The target was a bacterial haloacid dehalogenase. Its binding site combined helices bearing aliphatic and aromatic side chains with loops rich in aspartate and asparagine, and the binder was a nanobody.

Target sequence: MKKLYIFDMGGVLCCDFNDIPVISAYLGITEENFFVCAGGNFRELLDGKINSNEFWVRFSLRYGKKVKEELFGKFFNPGIIQGTKDIIEQLRNNSRVVCGTNTIDSHYYYLLNQGSYEIFDEVYASNLMGISKPDPDFYWHILRSECVKPEEAVFIDDTEENVLSAQKIGINSILFTDSDSLKTGLKN

Starting nanobody: EVQLVESGGGVVQPGGSLRLSCAASGFTISDYFLYWYRQAAGIERELIASIYSNGKTFYVDSVKGRFTISRDNSENTMYLQMNSLRAEDTGLYYCAKNPFLSASIYEYFGDNIDVWGQGTLVTVSS

Predicted starting complex, target first:
């Protein structure tokens, strides 16, 4: 039994986070051209340096037309991975379980308003912290705030680079593929 | 191990209907955002319809009202019902799945699709 469990949100507890294909089709552009128009502004969103409305202002300059509404919120319709929810509920009987998420303002506030974060004892969101995975400072911030050592925590994420970064600082880390595999991996 | 297999394509007259199927193996379709793309000759693939895990749908304007995406979770199969077909609907139709349940827009700025089907050909001609 570990003192702390750190769960990713997107791809672990929630699904349907990647709406780039839908947004690109809505804008009448290719997904490749979406990324050209976005440029480096995703990093600024993740770190909370700009909000989604400012993102679309900057995007519009490269796109060549005004984006008339905030599209990340418009198309965001996440689902819950029930198997992960059940595991978190079970872990909270005897351990502290927190969320460590790379996110943006529109997605964060949508999930907050839906009550989707209430299952966690605390939420560490990149846009509020100014630090995002896989930066080691993301994990150290959580560990310090929770008063635990790396070896006393478990980190669960669906992104290999995020898992590898947590492992380098000594956190027992699990690459999430599905909730049945996670249940097995937690017994080890 | 993860596969998508399309079927149901064929030759149909303008105004006709076809139903495409996308059978999935190696994953549960209700856990993923799923897509239908089409590709006309000499043109890049274009997304035309998608279905969220909770059943909400999206359609591009050119097919809205004519095409219906749906799924049968017990058969692990997604469908595209195509009505009032037009010559411009001719093309190769693909189903697709994104590489992650959620995380790609935050952490990876590359490909949004990790699995494509082989495609099924729809020809609308007299």
């Amino acid at each position: 039994m570990k003192k702390l469990y750190i769960f990713d949100m997107g791809g672990v507890l929630c699904c349907d986070f990647n709406d780039i294909p839908v947004i690109s089709a809505y804008l009448g552009i290719t997904e490749e051209n979406f990324f050209v128009c976005a440029g480096g502004n995703f990093r600024e969103l993740l770190d909370g340096k700009i909000n989604s409305n400012e993102f679309w202002v900057r995007f519009s300059l490269r796109y060549g037309k005004k984006v008339k509404e905030e599209l990340f919120g418009k198309f965001f319709n996440p689902g819950i991975i029930q198997g992960t929810k059940d595991i978190i509920e079970q872990l909270r009987n005897n351990s502290r379980v927190v969320c460590g998420t790379n996110t943006i303002d529109s997605h964060y506030y949508y999930l907050l308003n839906q009550g989707s974060y209430e299952i966690f004892d605390e939420v560490y969101a990149s846009n509020l912290m100014g630090i995002s995975k896989p930066d080691p400072d993301f994990y150290w911030h959580i560990l310090r705030s929770e008063c635990v050592k790396p070896e006393e925590a478990v980190f669960i994420d669906d992104t290999e680079e995020n898992v590898l970064s947590a492992q380098k600082i000594g956190i027992n880390s699990i690459l999430f593929t599905d909730s049945d595999s996670l249940k097995t991996g937690l017994k080890n | 191990e993860v596969q998508l297999v399309e079927s149901g394509g064929g030759v149909v007259q303008p105004g006709g209907s076809l139903r495409l199927s996308c059978a999935a193996s190696g994953f549960t379709i209700s856990d993923y955002f799923l897509y239908w793309y089409r590709q006309a000759a000499g043109i890049e693939r274009e997304l035309i319809a998608s279905i969220y895990s909770n059943g909400k749908t999206f359609y591009v304007d050119s097919v809205k009202g004519r095409f219906t995406i749906s799924r049968d979770n017990s058969e692990n199969t997604m469908y595209l019902q195509m009505n009032s077909l037009r010559a411009e609907d001719t093309g190769l139709y693909y189903c697709a799945k994104n590489p992650f349940l959620s995380a790609s827009i935050y952490e990876y700025f590359g490909d949004n699709i990790d699995v494509w089907g082989q495609g099924t050909l729809v020809t609308v001609s007299s």

Both chains are numbered sequentially, without an antibody numbering scheme. All structures and effects were computed, and none was confirmed by experiment. Each candidate was built on and compared with the template, the best design up to that point.

The first candidate, F33L+F58I, was expected to reduce affinity. In the template, Phe33 of CDR1 lay against target Asp16 and Val22, while Phe58 of CDR2 covered target Val22, Ala25, Tyr26 and Phe75. Smaller aliphatic side chains may have filled these surfaces less well, but the candidate could not be placed reliably, and neither substitution was kept.

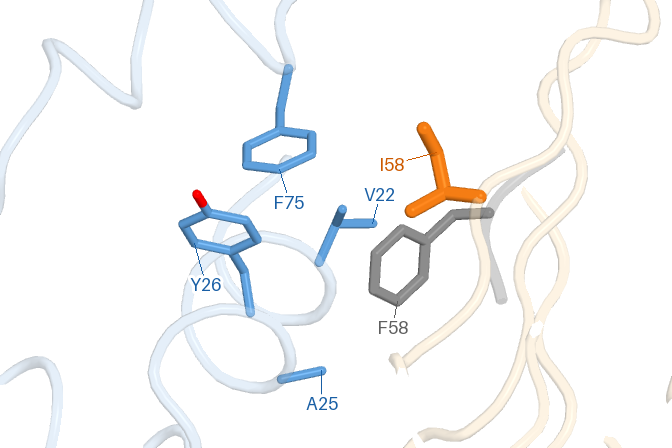
F58I beside target Val22, Ala25, Tyr26 and Phe75, with the old side chain in gray, the new one in orange and target residues in blue. Here and below, any dashes link polar atoms that lie close in one sampled model; the text counts only contacts that most of the models share.

Y106H also lowered predicted affinity. The CDR3 tyrosine had hydrogen-bonded to target His107 and touched a patch including target Phe17, Leu46 and Ile104. Histidine, shorter and more polar, perhaps suited that patch poorly, although no dependable pose was available to show it.

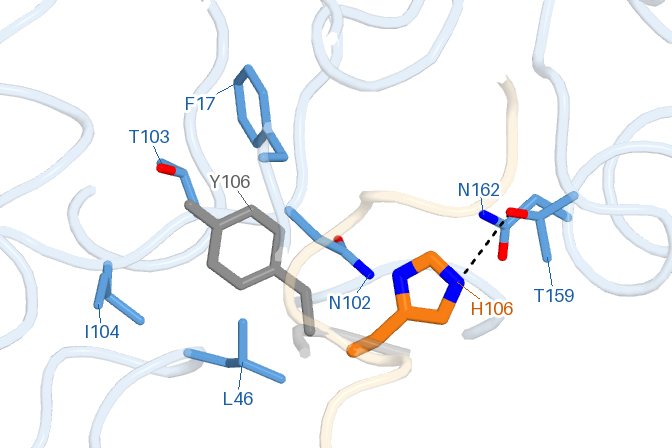
Y106H among target Phe17, Leu46, Asn102, Thr103 and Ile104.

F33H+L34M was expected to enhance affinity greatly and became the template. Binder His33 kept the packing and backbone hydrogen bond to target Asp16 but left target Val22, while position 34 made no steady contact before or after. The nanobody shifted, bringing its Phe100, Leu101 and Ala103 against target Gly10, Phe17 and Asn102, respectively. A polar ring may have been a better neighbor for the aspartate, but its effect could not be separated from that of the methionine.

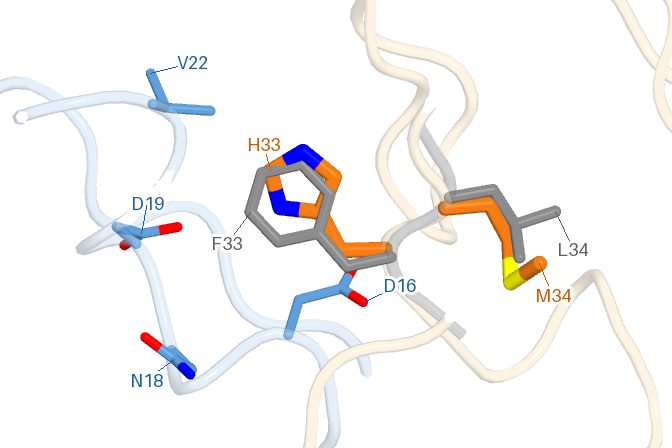
F33H+L34M near target Asp16, Asn18, Asp19 and Val22.

A large reduction in expected affinity followed Y52F. Binder Tyr52 had rested on target Asp16 and Asn77 and hydrogen-bonded to the backbone of target Phe75. The candidate's pose was uncertain, but because phenylalanine lacks only the hydroxyl, the result suggested that this group helped anchor CDR2.

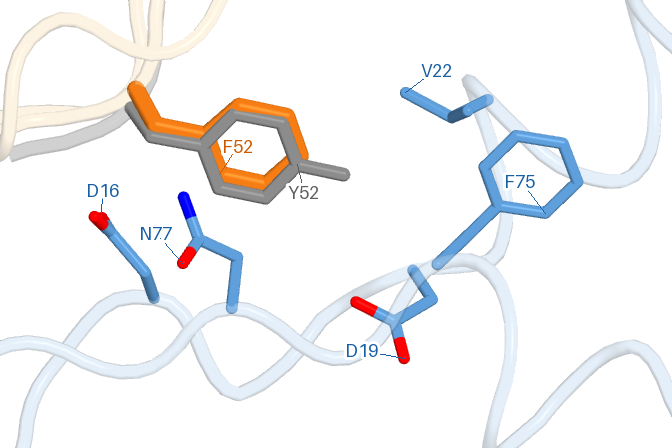
Y52F with target Asp16, Phe75 and Asn77.

F58R+L101N was expected to reduce affinity sharply. Binder Phe58 had contacted target Val22, Ala25 and Phe75, and binder Leu101 had met target Phe17 and Asn18. Charged or polar replacements probably sacrificed hydrophobic packing, though the modelled complex was too uncertain to reveal their contacts.

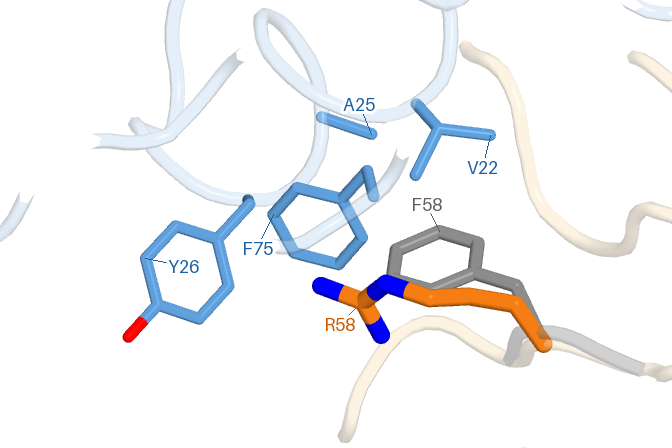
F58R, overlaid on the template's pose, beside target Val22, Ala25, Tyr26 and Phe75.

With I29F+F100R, predicted affinity was enhanced, and both substitutions were carried forward. Neither residue at position 29 steadily touched the target. Binder Phe100 had packed against target Gly10, Gly11 and Cys15, whereas Arg100 only grazed target Asp158 and Phe176. In the shifted pose, binder Tyr52 gained a hydrogen bond to target Asp19 and binder Leu47 reached target Val22, while some other packing was lost. The benefit may have come from this repositioning or from attraction between arginine and the acidic surface, but neither substitution was tested alone.

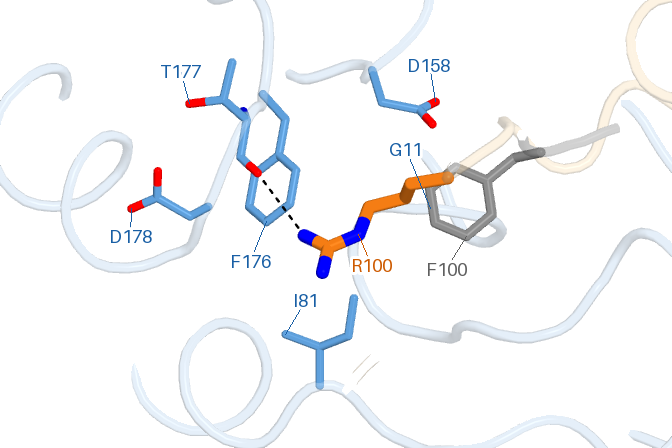
F100R near target Gly11, Asp158 and Phe176, with the earlier binder overlaid on the new pose.

H33V+Y52A was expected to reduce affinity greatly. Binder Val33 packed against target Asp16 but lacked the backbone hydrogen bond made by His33. Binder Ala52 scarcely reached target Asp16 and Asn77 and lost the hydrogen bonds to target Asp19 and Phe75. This agreed with Y52F in pointing to a need for tyrosine, although valine may have added to the cost.

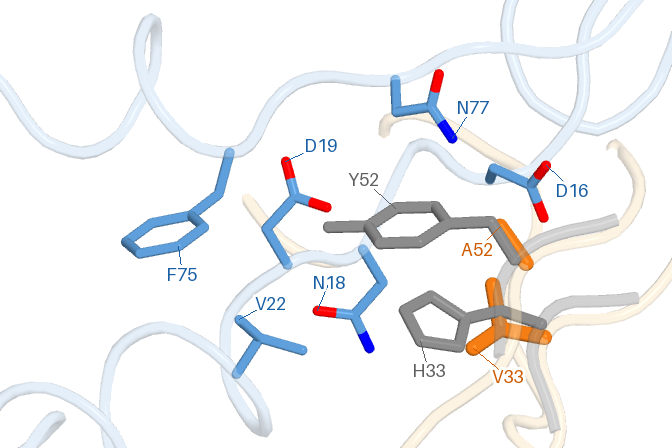
H33V+Y52A with target Asp16, Asp19, Phe75 and Asn77.

Y35H produced a large enhancement in expected affinity and joined the template. Binder Tyr35 had packed against target Pro21 and hydrogen-bonded to the backbone of target Asn18, while His35 merely brushed target Pro21 and Val22. As the pose changed, however, binder Asn98 formed a hydrogen bond to target Asp16, and binder Pro99 settled on target Pro21 with a backbone hydrogen bond to target Asn18. The smaller ring plausibly let CDR3 approach, outweighing contacts lost by binder Leu47, Tyr52 and Ser53.

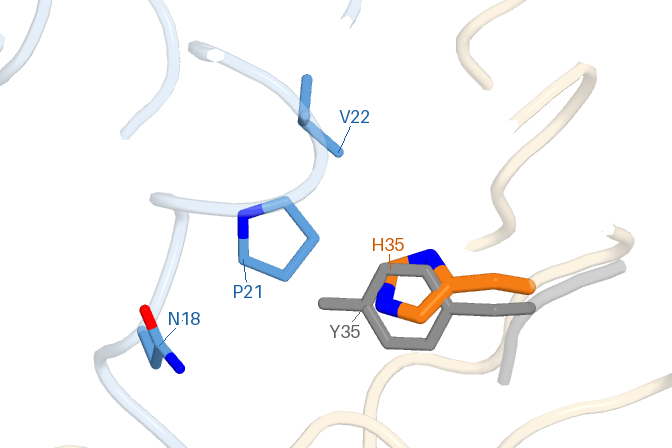
Y35H next to target Asn18, Pro21 and Val22.

H33G+F109Y left predicted affinity essentially unchanged and was not adopted. Binder His33 had hydrogen-bonded to the backbone of target Asp16, and Gly33 bonded to that residue through its own backbone. Binder Tyr109 skimmed target Glu32 and Val36, where phenylalanine had made no steady contact. New CDR2 contacts with target Asp16 appeared to offset losses at target Asn77, Pro21 and Ile20.

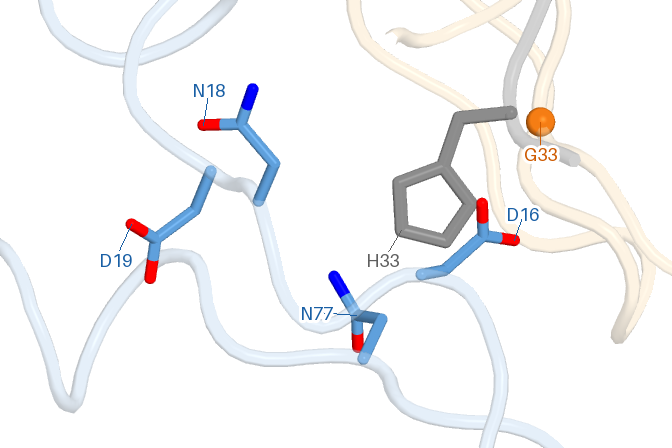
H33G near target Asp16, Asn18, Asp19 and Asn77.

D31Y+P99V was likewise expected to have little effect on affinity, so the template stood. Binder Asp31 had touched target Ile81. Tyr31 added packing against target Phe176 and Asp178 and hydrogen bonds to the backbones of target Asp16 and Ser179. Binder Val99, in contrast, lost the proline's hold on target Asn18 and Pro21. Gains in one loop may have cancelled losses in the other.

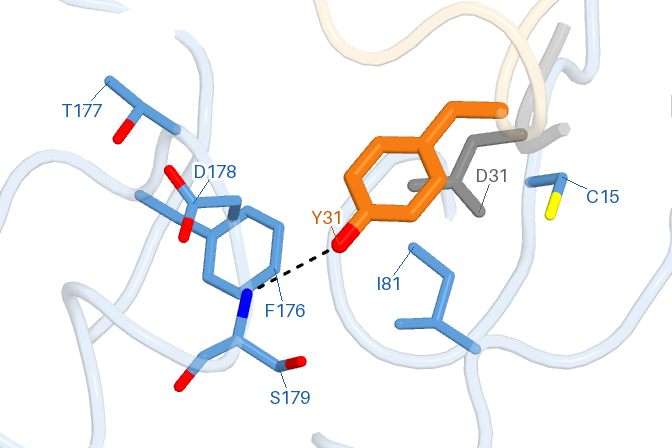
D31Y among target Ile81, Phe176, Asp178 and Ser179.

For Y52H+L101F, the prediction was a steep reduction in affinity. Binder His52 lost the hydrogen bond to the backbone of target Phe75 and hardly met target Asn77, which also lost its contact with binder Lys56. Binder Phe101 lay against target Phe17 and Asn18, giving up the leucine's contacts with target Ile20 and Phe42. Either change could have contributed.

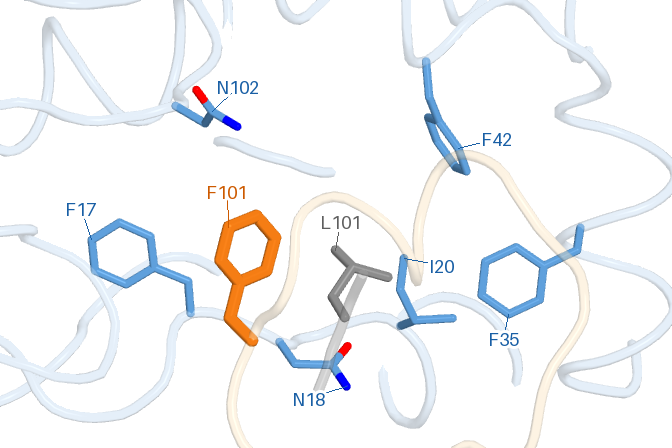
L101F with target Phe17, Asn18, Ile20 and Phe42.

I113N was expected to reduce affinity severely. Binder Ile113 had no steady target contact, and Asn113 came only marginally close to target Asp158 and Phe176. The pose moved, and binder Asn98 lost its hydrogen bond to target Asp16. Direct contacts did not explain so large an effect, but the isoleucine may have supported the shape of CDR3.

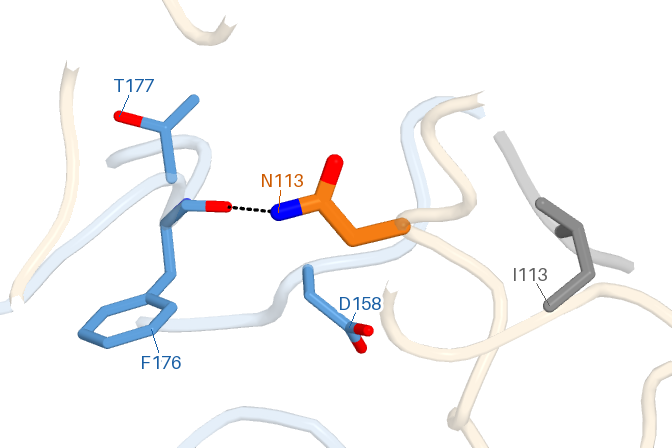
I113N near target Asp158, Phe176 and Thr177, with the earlier binder overlaid on the new pose.

P99I reduced expected affinity. Binder Ile99 retained only a glancing contact with target Asn18, losing the backbone hydrogen bond there and the packing against target Pro21. Its neighbors Asn98 and Leu101 also lost contacts, although CDR2 gained some with target Asp16. Proline's constrained backbone probably helped position the loop, which would fit the neutral D31Y+P99V result if the tyrosine had compensated there.

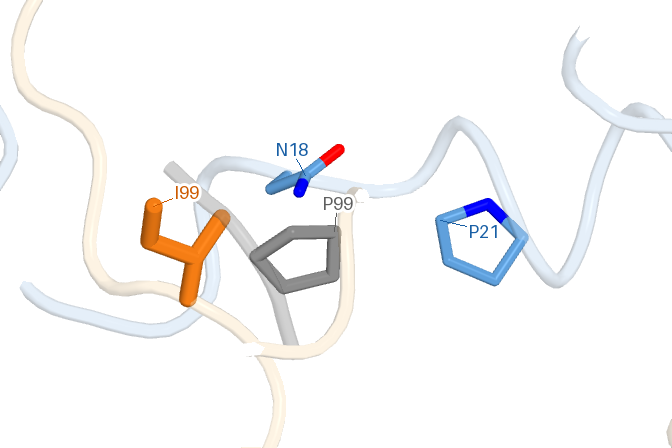
P99I beside target Asn18 and Pro21.

L101Y+G110A was also expected to reduce affinity. Binder Tyr101 packed against and hydrogen-bonded to target Asn18 but no longer met target Ile20 or Phe42. Position 110 made no steady contact in either form. The new polar bond seemed a poor exchange for hydrophobic packing, though alanine might also have altered the loop.

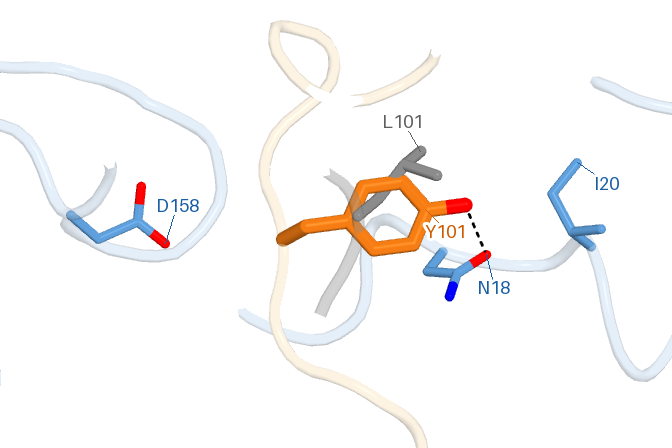
L101Y near target Asn18, Ile20 and Asp158, with the earlier binder overlaid on the new pose.

L101K brought a large reduction in predicted affinity. The lysine abandoned target Asn18, Ile20 and Phe42 for faint contact with target Asp158 and Thr159, and binder Asn98 and Pro99 lost hydrogen bonds as the pose shifted. A charged side chain was probably ill suited to the leucine's largely nonpolar site.

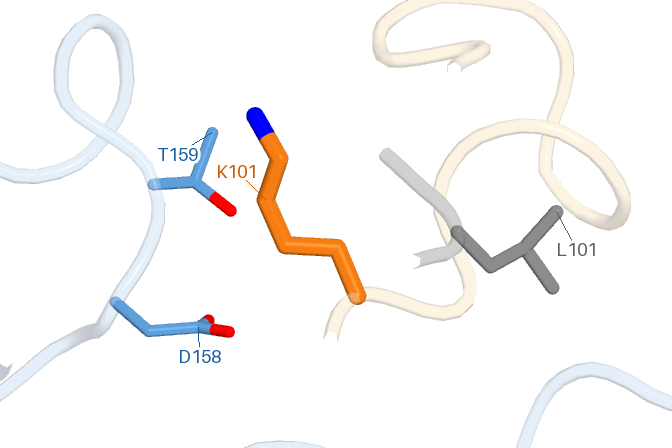
L101K near target Asp158 and Thr159, with the earlier binder overlaid on the new pose.

The best design therefore carried I29F+F33H+L34M+Y35H+F100R. Its interface was modelled with confidence, and its expected affinity was greatly enhanced over that of the starting nanobody.

Final sequence: EVQLVESGGGVVQPGGSLRLSCAASGFTFSDYHMHWYRQAAGIERELIASIYSNGKTFYVDSVKGRFTISRDNSENTMYLQMNSLRAEDTGLYYCAKNPRLSASIYEYFGDNIDVWGQGTLVTVSS

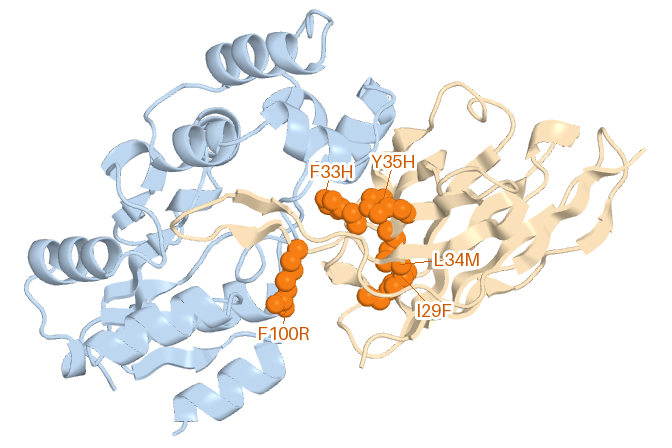
The final complex, with the target in pale blue, the binder in pale orange and side chains that differ from the start as orange spheres.

Against this target, the predictions favored hydrophobic packing on the helices together with hydrogen bonds to the adjoining loops. In CDR2, they favored Tyr52, with its hydroxyl available to the backbone of target Phe75, and Phe58 over target Val22, Ala25, Tyr26 and Phe75, although position 58 was changed only in pairs. In CDR3, they favored Asn98 and Pro99 along target Asp16, Asn18 and Pro21, and aliphatic Leu101 against target Ile20 and Phe42. Histidine was preferred to the larger tyrosine at binder position 35, while position 33 appeared tolerant as long as a hydrogen bond to target Asp16 remained. Hydrogen bonds from binder Tyr37 to target Glu31 and from binder Asn54 to target Asn77 were also present, though neither position was varied. The predictions disfavored removing the binder's hydroxyl at 52, placing polar, charged or aromatic residues at 101, and exchanging Pro99 for isoleucine or Ile113 for asparagine, even though Ile113 lay outside the modelled interface.